Researcher: The target is a carboxymuconolactone decarboxylase family protein from Acinetobacter.

Target sequence: MNHPVHHLQLQEWKNATQRVLPLRIKESNLVQKCFLKITQFRTQTPEPLNVFGVLARMDNIFPNYLLFMKNILFKGKISRQDKELVVLRLAWTLQCSYEWHHHEVFAKDLGISDEMIASLTLAESELWTERVRVIIACTDQLIQDKVLSDENFRKLKYYYTDDQIVEFCMLVGHYVMVAMTINTCGIQPEDI

Starting minibinder: SEEVPITPEDLEVSEATADYMEEHGLDLIDVDVLQLRFLMAAIKKLREAGVPEDEAEAIIDKIQEEMQDFDRKLAQVLRARARRNGEKPPKF

Backbone model:
């Protein structure tokens, strides 16, 4: 079995140049500091994750973004497992290693196998059920075309309700937005 | 994370909170959302009252210390319940 993800991650990922530094707690105003510190409740890190440190530069928008992010990732009608497959596929497609690594942890915690995770970098895999294949194809099409074709919409509708289709579009759009920000700002992985 | 000693009074509160969460199908993400909304409202109220930003920051820091303490104690109760039930402890 060939799993090129392991080798590609070490050799094929583009390294974005750091352009926009994350805010540190000491550099932050009231709103930034307050909402950066609350992100640390769950990450259990001595400093906020770098993505949050950059996003906090949005100042008053940042708290509302956190509300949306918490809900779009952890709540709603699409399963957590489906969401992590979508985000990992998107992170690979957009070459966002930062998103890949953080969401790989979530996926493993949800019991998604290493083999399934690795398969998300392939054009096709025998591991994918028809349901998973449709979800991945629709993720890819939304990223590339910004709209689903009639055929892919019909296929997705077989598995998802109208409510879930709307949520799916918003989920993909949200993580495209985050990946664009990470890649443009050159957000670096946290020091270990 | 480090476990914090729980007083009998704090244990009673944390257990009641966990009971309520179980009864209503709530999890720690729901607690996170509530805490976010509370902090947004608190900052708004402090600013409306004309509290200088440095004083408002000190008040918010204190509130967050209490929130973090509550969160740790609640997480300990939830982990203990998961262990008693043979379930995977909550990560959040």
């Amino acid at each position: 079995m060939n799993h090129p993800v392991h080798h590609l991650q070490l050799q094929e990922w583009k390294n974005a140049t750091q352009r926009v530094l994350p805010l540190r707690i000491k550099e932050s105003n009231l709103v930034q500091k307050c909402f950066l510190k609350i992100t640390q409740f769950r990450t259990q890190t001595p400093e906020p994750l770098n993505v949050f440190g950059v996003l906090a530069r949005m100042d008053n928008i940042f708290p509302n973004y956190l509300l949306f992010m918490k809900n779009i990732l952890f709540k709603g009608k699409i399963s957590r497992q489906d969401k992590e497959l979508v985000v990992l596929r998107l992170a690979w497609t957009l070459q966002c290693s930062y998103e890949w690594h953080h969401h790989e942890v979530f996926a493993k915690d949800l019991g998604i196998s290493d083999e399934m995770i690795a398969s998300l970098t392939l054009a096709e895999s025998e591991l994918w059920t028809e349901r998973v294949r449709v979800i991945i194809a629709c993720t890819d099409q939304l990223i590339q075309d910004k709209v689903l074709s009639d055929e892919n919409f019909r296929k997705l509708k077989y598995y998802y309700t109208d409510d879930q289709i709307v949520e799916f579009c918003m989920l993909v759009g949200h993580y495209v937005m985050v990946a664009m920000t990470i890649n443009t700002c050159g957000i670096q992985p946290e020091d270990i | 994370s480090e476990e914090v000693p729980i007083t009998p009074e704090d244990l009673e509160v944390s257990e009641a909170t966990a009971d309520y969460m179980e009864e209503h199908g709530l999890d720690l993400i729901d607690v996170d959302v509530l805490q976010l909304r509370f902090l947004m409202a608190a900052i708004k109220k402090l600013r409306e009252a004309g509290v200088p930003e440095d004083e408002a920051e000190a008040i918010i820091d204190k509130i967050q210390e209490e929130m973090q303490d509550f969160d740790r104690k609640l997480a300990q109760v939830l982990r203990a319940r998961a262990r008693r039930n043979g379930e995977k402890p909550p990560k959040f």

All structures and binding outcomes here are computed predictions, not assay results.

What do E53H and F92D do?

Modeller: Predicted binding is reduced. The binder's His53 rests against target Leu30, which Glu53 only grazed, but Asp92 loses the contact Phe92 had with target Arg42, despite its complementary charge.

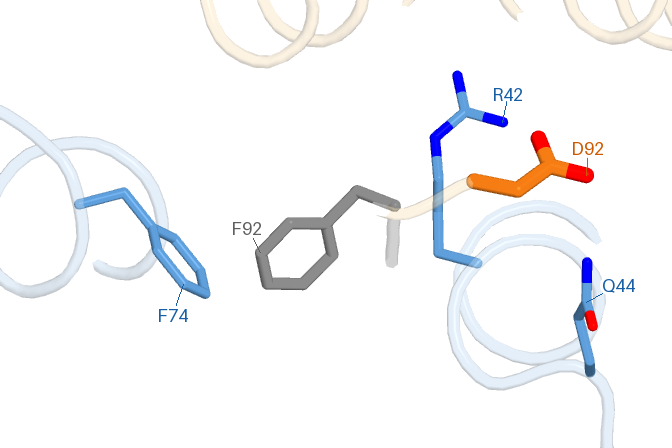
F92D, with the old side chain gray, the new one orange, and target Arg42, Gln44 and Phe74 blue. Dashes in these pictures mark polar contacts in a single prediction; the text goes by what most predictions agree on, which may be fewer bonds.

Researcher: What about L39Y, E57Y and F92W?

Modeller: Predicted binding is essentially unchanged. The binder's Tyr39 adds contact with target Ile38, and Trp92 stays against target Arg42. Binder Tyr57 trades a salt bridge to target Lys33 for a hydrogen bond to nearby Lys37, so gains and losses may cancel.

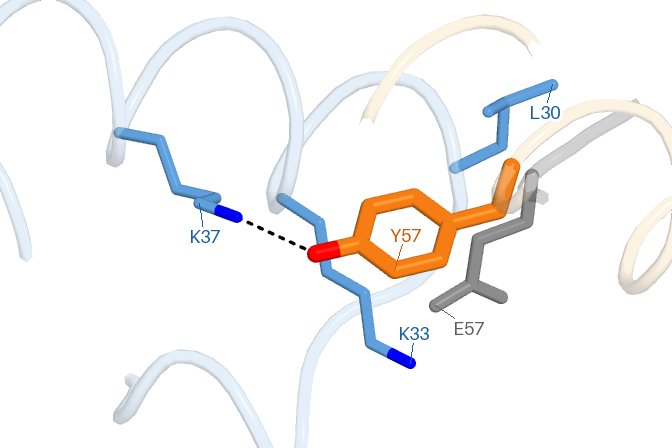
E57Y beside target Leu30, Lys33 and Lys37.

Researcher: And I29V, E53L and E57Q?

Modeller: The design scores about level with the parent sequence. Binder Val29 still meets target Phe74 and Lys75, and Leu53 meets target Leu30. Binder positions 57 and 61 lose their salt bridges to target Lys33, suggesting these are dispensable here.

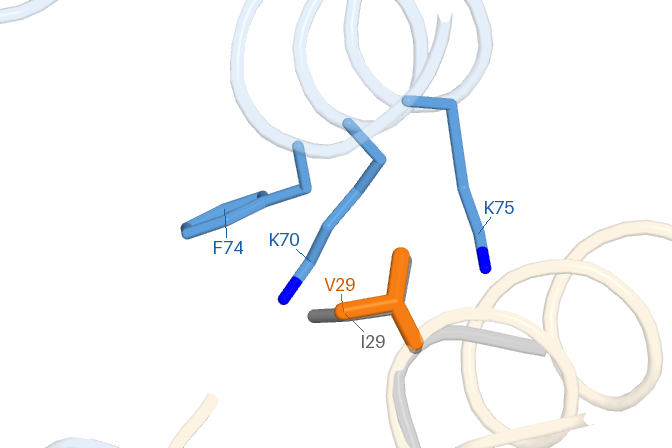
I29V with target Lys70, Phe74 and Lys75.

Researcher: How do I29S, L36F and F92L fare?

Modeller: Predicted affinity falls. Binder Ser29 gives up target Phe74, and Leu92 only brushes target Arg42. Binder Phe36 keeps leucine's partners, but its helix neighbours lose contacts with target Phe35 and Leu67, perhaps because the ring crowds them.

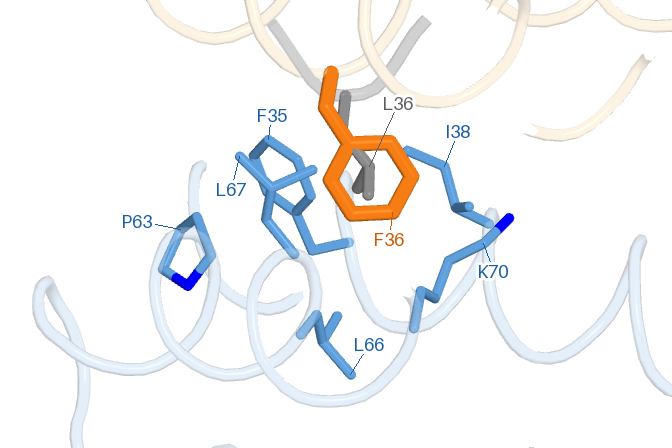
L36F among target Phe35, Ile38, Leu66 and Leu67.

Researcher: What follows from D27L and D32S?

Modeller: The pair is expected to hurt. Binder Leu27 exchanges a salt bridge to target Lys75 for contact with adjacent Phe74. Binder Ser32 hydrogen-bonds to target Arg42, whereas aspartate formed salt bridges to both Arg42 and Lys70. This basic patch seems to prefer acidic partners.

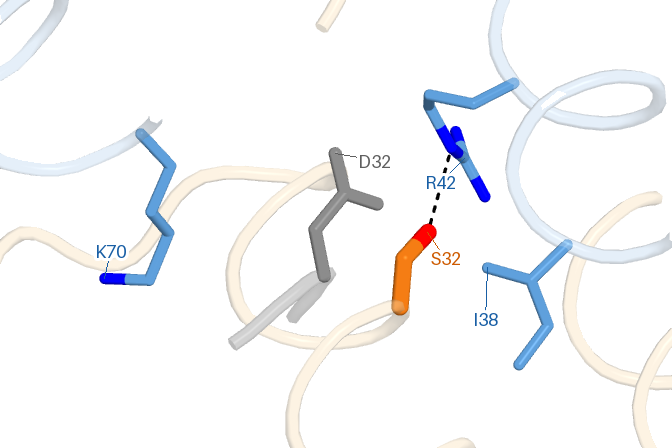
D32S near target Ile38, Arg42 and Lys70.

Researcher: What about D71P and K88R?

Modeller: The design comes out far behind in the prediction. No reliable binding arrangement emerges. Previously, binder Asp71 paired with target Arg42, and Lys88 hydrogen-bonded to the backbone of target Asp109. Proline may disrupt the binder's third helix, though its effect isn't isolated.

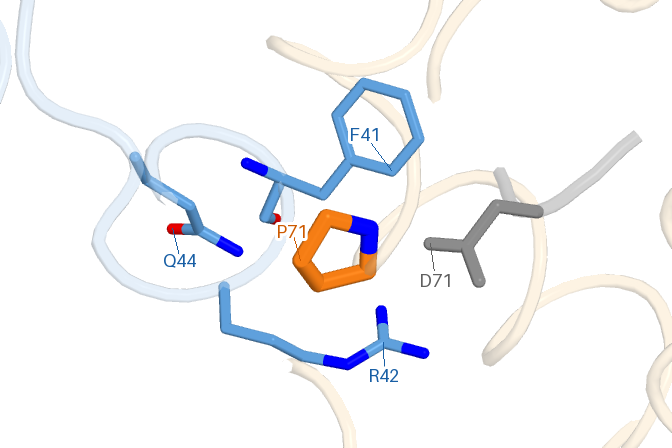
D71P laid onto the parent sequence's pose, near target Phe41, Arg42 and Gln44.

Researcher: And L34A with F92L?

Modeller: Predicted binding is improved, and this becomes the parent sequence. The contacts don't explain why: binder position 34 has no stable target partner either way, and Leu92 merely grazes target Arg42, where phenylalanine made firm contact.

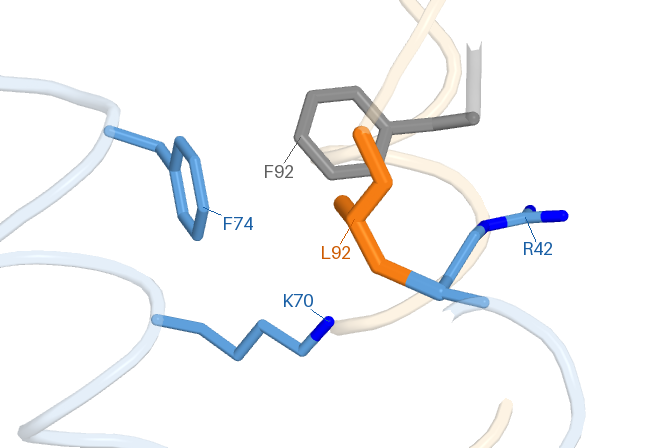
F92L near target Arg42, Lys70 and Phe74.

Researcher: What do L36Q, A42V and D71V do?

Modeller: Predicted affinity rises, and all three carry forward. In the binder's second helix, Gln36 retains contact with target Phe35, Ile38 and Leu67 while adding hydrogen bonds to the target's Lys70 and Pro63 backbone. Glutamine plausibly suits a greasy patch with polar edges. Binder Val71 trades the salt bridge to target Arg42 for nonpolar contact with adjacent Phe41, while binder Val42 has no lasting target contact. No single mutation can take the credit.

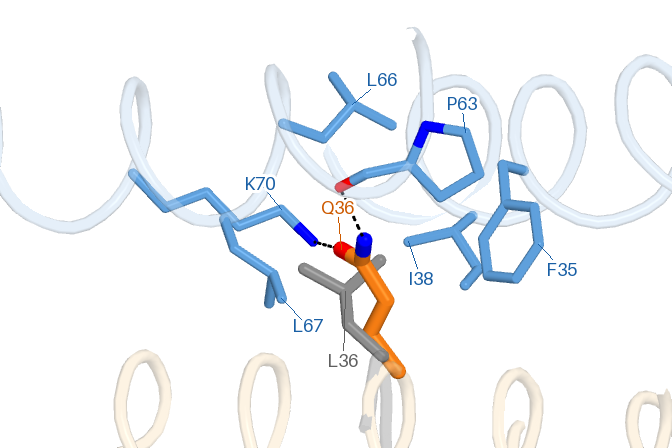
L36Q among target Phe35, Ile38, Pro63, Leu67 and Lys70.

Researcher: How about D27P, D61E and Q64H?

Modeller: This scores far below the parent sequence. The modelled complex is too uncertain to assign new contacts. In the parent sequence, Asp27 pairs with target Lys75, Asp61 with target Lys33 and Lys37, and Gln64 hydrogen-bonds to the target's Cys34 backbone. Disturbing any of these could contribute.

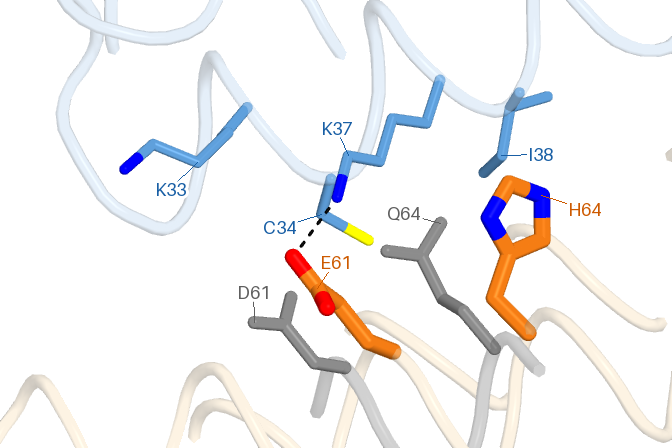
Q64H and D61E with target Lys33, Cys34, Lys37 and Ile38.

Researcher: And E12A, R37K and N85R?

Modeller: Predicted affinity holds roughly steady, so the parent sequence stays. Binder Lys37 lies against target Leu67 as arginine did, and binder positions 12 and 85 remain without stable target partners.

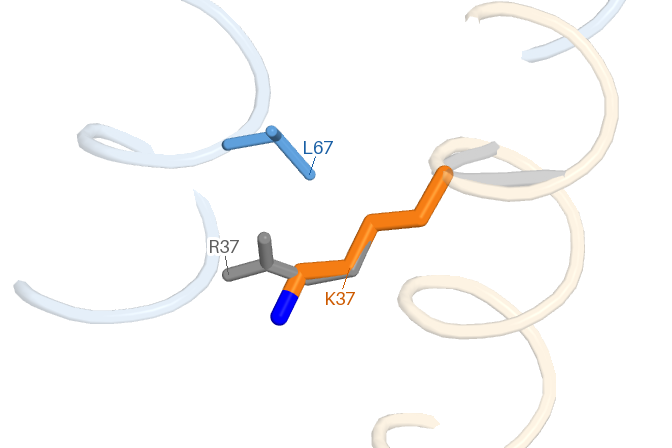
R37K beside target Leu67.

Researcher: What happens with I29T, D32W and Q68M?

Modeller: Predicted binding is sharply reduced. Binder Trp32 lies against target Phe41 and Arg42 but forfeits aspartate's salt bridge to target Lys70. Binder Thr29 adds a hydrogen bond to target Arg42, and Met68 adds contact with target Lys37. Losing the charge may outweigh these additions, consistent with the design containing D32S.

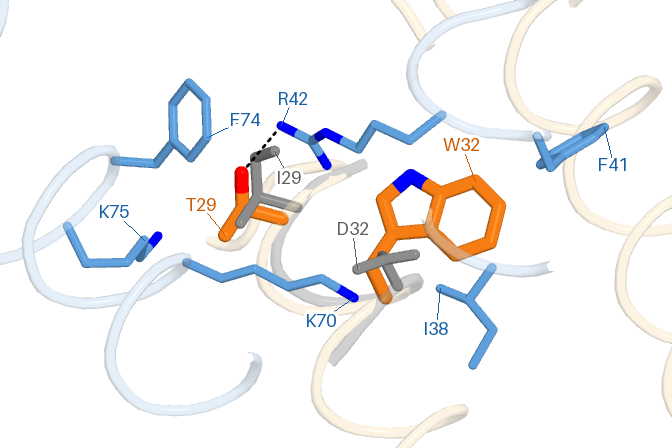
D32W and I29T with target Phe41, Arg42, Lys70, Phe74 and Lys75.

Researcher: What about I29V, L39A and Q64R?

Modeller: Predicted affinity falls steeply. Binder Arg64 loses the hydrogen bond to the target's Cys34 backbone and brings positive charge near target Lys37. The smaller Ala39 no longer reaches target Cys34 or Ile38. Repulsion and lost packing seem likelier causes than binder Val29, which keeps its partners.

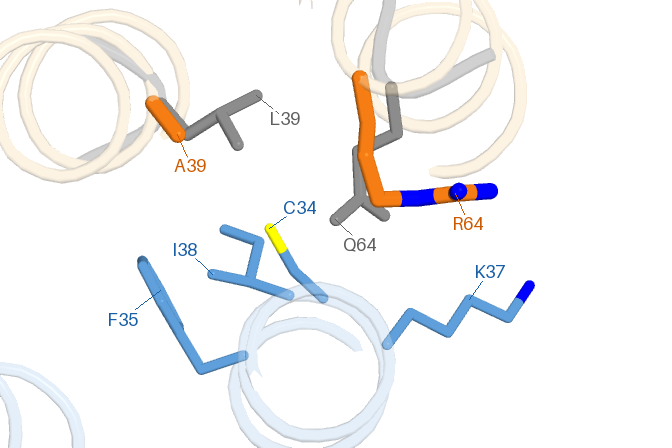
Q64R and L39A with target Cys34, Phe35, Lys37 and Ile38.

Researcher: And S14A, R37K and M67Q?

Modeller: The design comes out ahead in the prediction and becomes the parent sequence. Binder Lys37 keeps the contact with target Leu67, positions 14 and 67 engage no target residue consistently before or after, and Leu92 loses contact with target Phe41. None of this accounts for the gain.

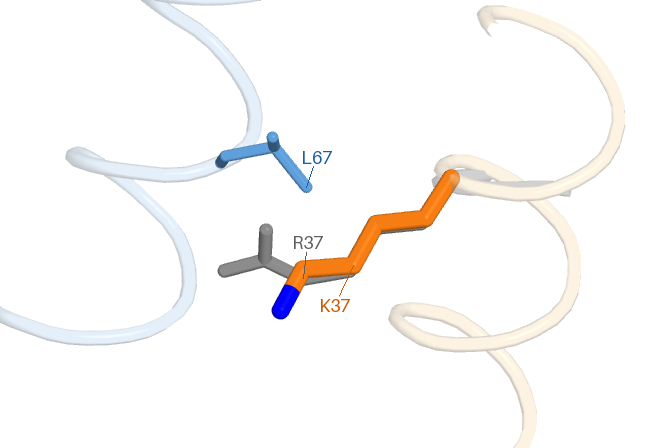
R37K next to target Leu67.

Researcher: How do D30E, A56E and Q68S fare?

Modeller: They are expected to hurt considerably. Binder Glu30 keeps the salt bridge to target Lys75, and Ser68 still touches target Phe41. Binder Glu56 presses against target Leu30, which alanine only skimmed, while binder Glu53 and Ile60 lose that contact. The larger, charged side chain may unsettle the packing there.

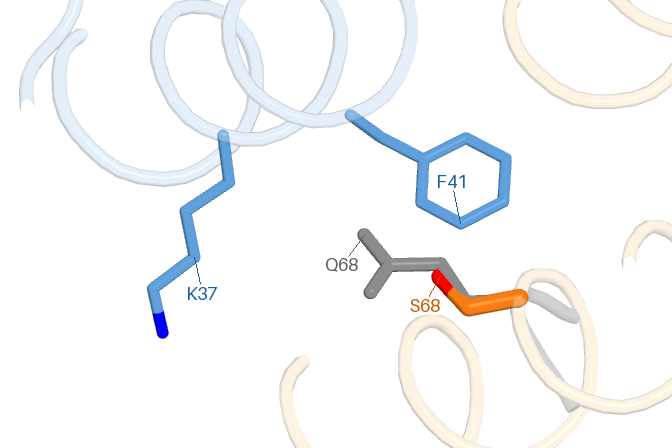
Q68S near target Lys37 and Phe41.

Researcher: What do Q36Y and E53R do?

Modeller: Predicted binding is greatly reduced. Binder Tyr36 spreads across more of the target but loses the hydrogen bond to its Lys70. Binder Leu39 and Met40 lose target Phe35 and Leu67 respectively, as in the design containing L36F, again suggesting crowding. Binder Arg53 also shifts from target Leu30 to the target's Asn29 and Ser28 backbone.

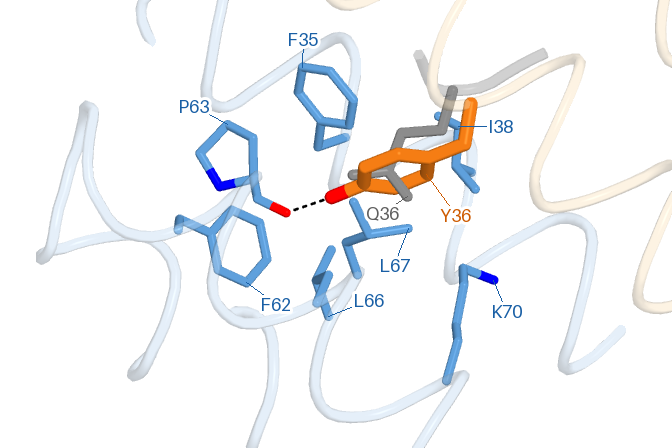
Q36Y among target Phe35, Ile38, Pro63, Leu67 and Lys70.

Researcher: And R47K, E53Q and E57W?

Modeller: The design scores below the parent sequence. Binder Lys47 remains peripheral, Gln53 lets go of target Leu30, and positions 57 and 61 lose their salt bridges to target Lys33. Earlier designs tolerated losing those bridges, so the missing packing or tryptophan's bulk may matter more.

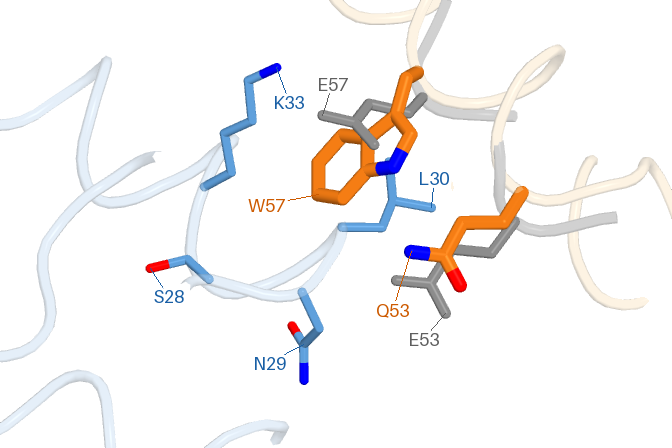
E57W and E53Q with target Ser28, Asn29, Leu30 and Lys33.

Researcher: Which design is best overall?

Modeller: The one carrying S14A, L34A, L36Q, R37K, A42V, M67Q, D71V and F92L. Its predicted binding is much improved over the start, with a confidently modelled interface.

Final sequence: SEEVPITPEDLEVAEATADYMEEHGLDLIDVDVAQQKFLMAVIKKLREAGVPEDEAEAIIDKIQEEQQDFVRKLAQVLRARARRNGEKPPKL

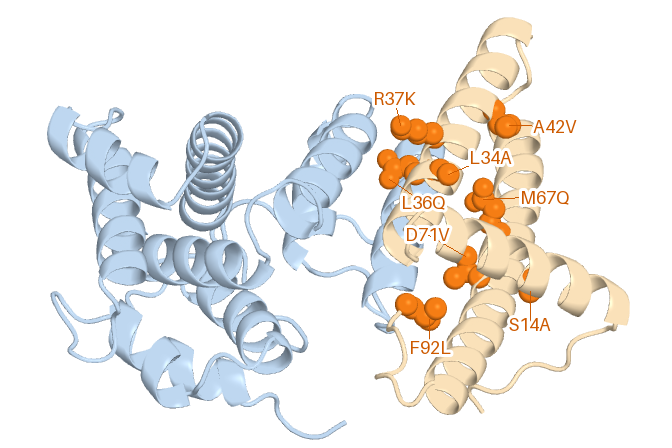
The final complex, with the target pale blue, the binder pale orange and mutated side chains as orange spheres.

Researcher: What does this target want from a binder?

Modeller: The predictions favor hydrophobic binder residues at 39, 40, 43 and 60 against the target's Leu30, Cys34, Phe35 and Leu67, and a branched nonpolar residue at 29 against target Phe74. Around these, they favor acids at binder 27, 30 and 32 facing target Lys75 and Lys70, and glutamines at 36 and 64 that both pack and hydrogen-bond to the target backbone. In the best design, Asp61 also pairs with target Lys37, and Val71 covers target Phe41.

They disfavor aromatic rings at binder 36, losing the acid at 32, shrinking 39, positive charge at 64, glutamate at 56 and proline within the third helix. These preferences are inferences, since every design changes several residues together.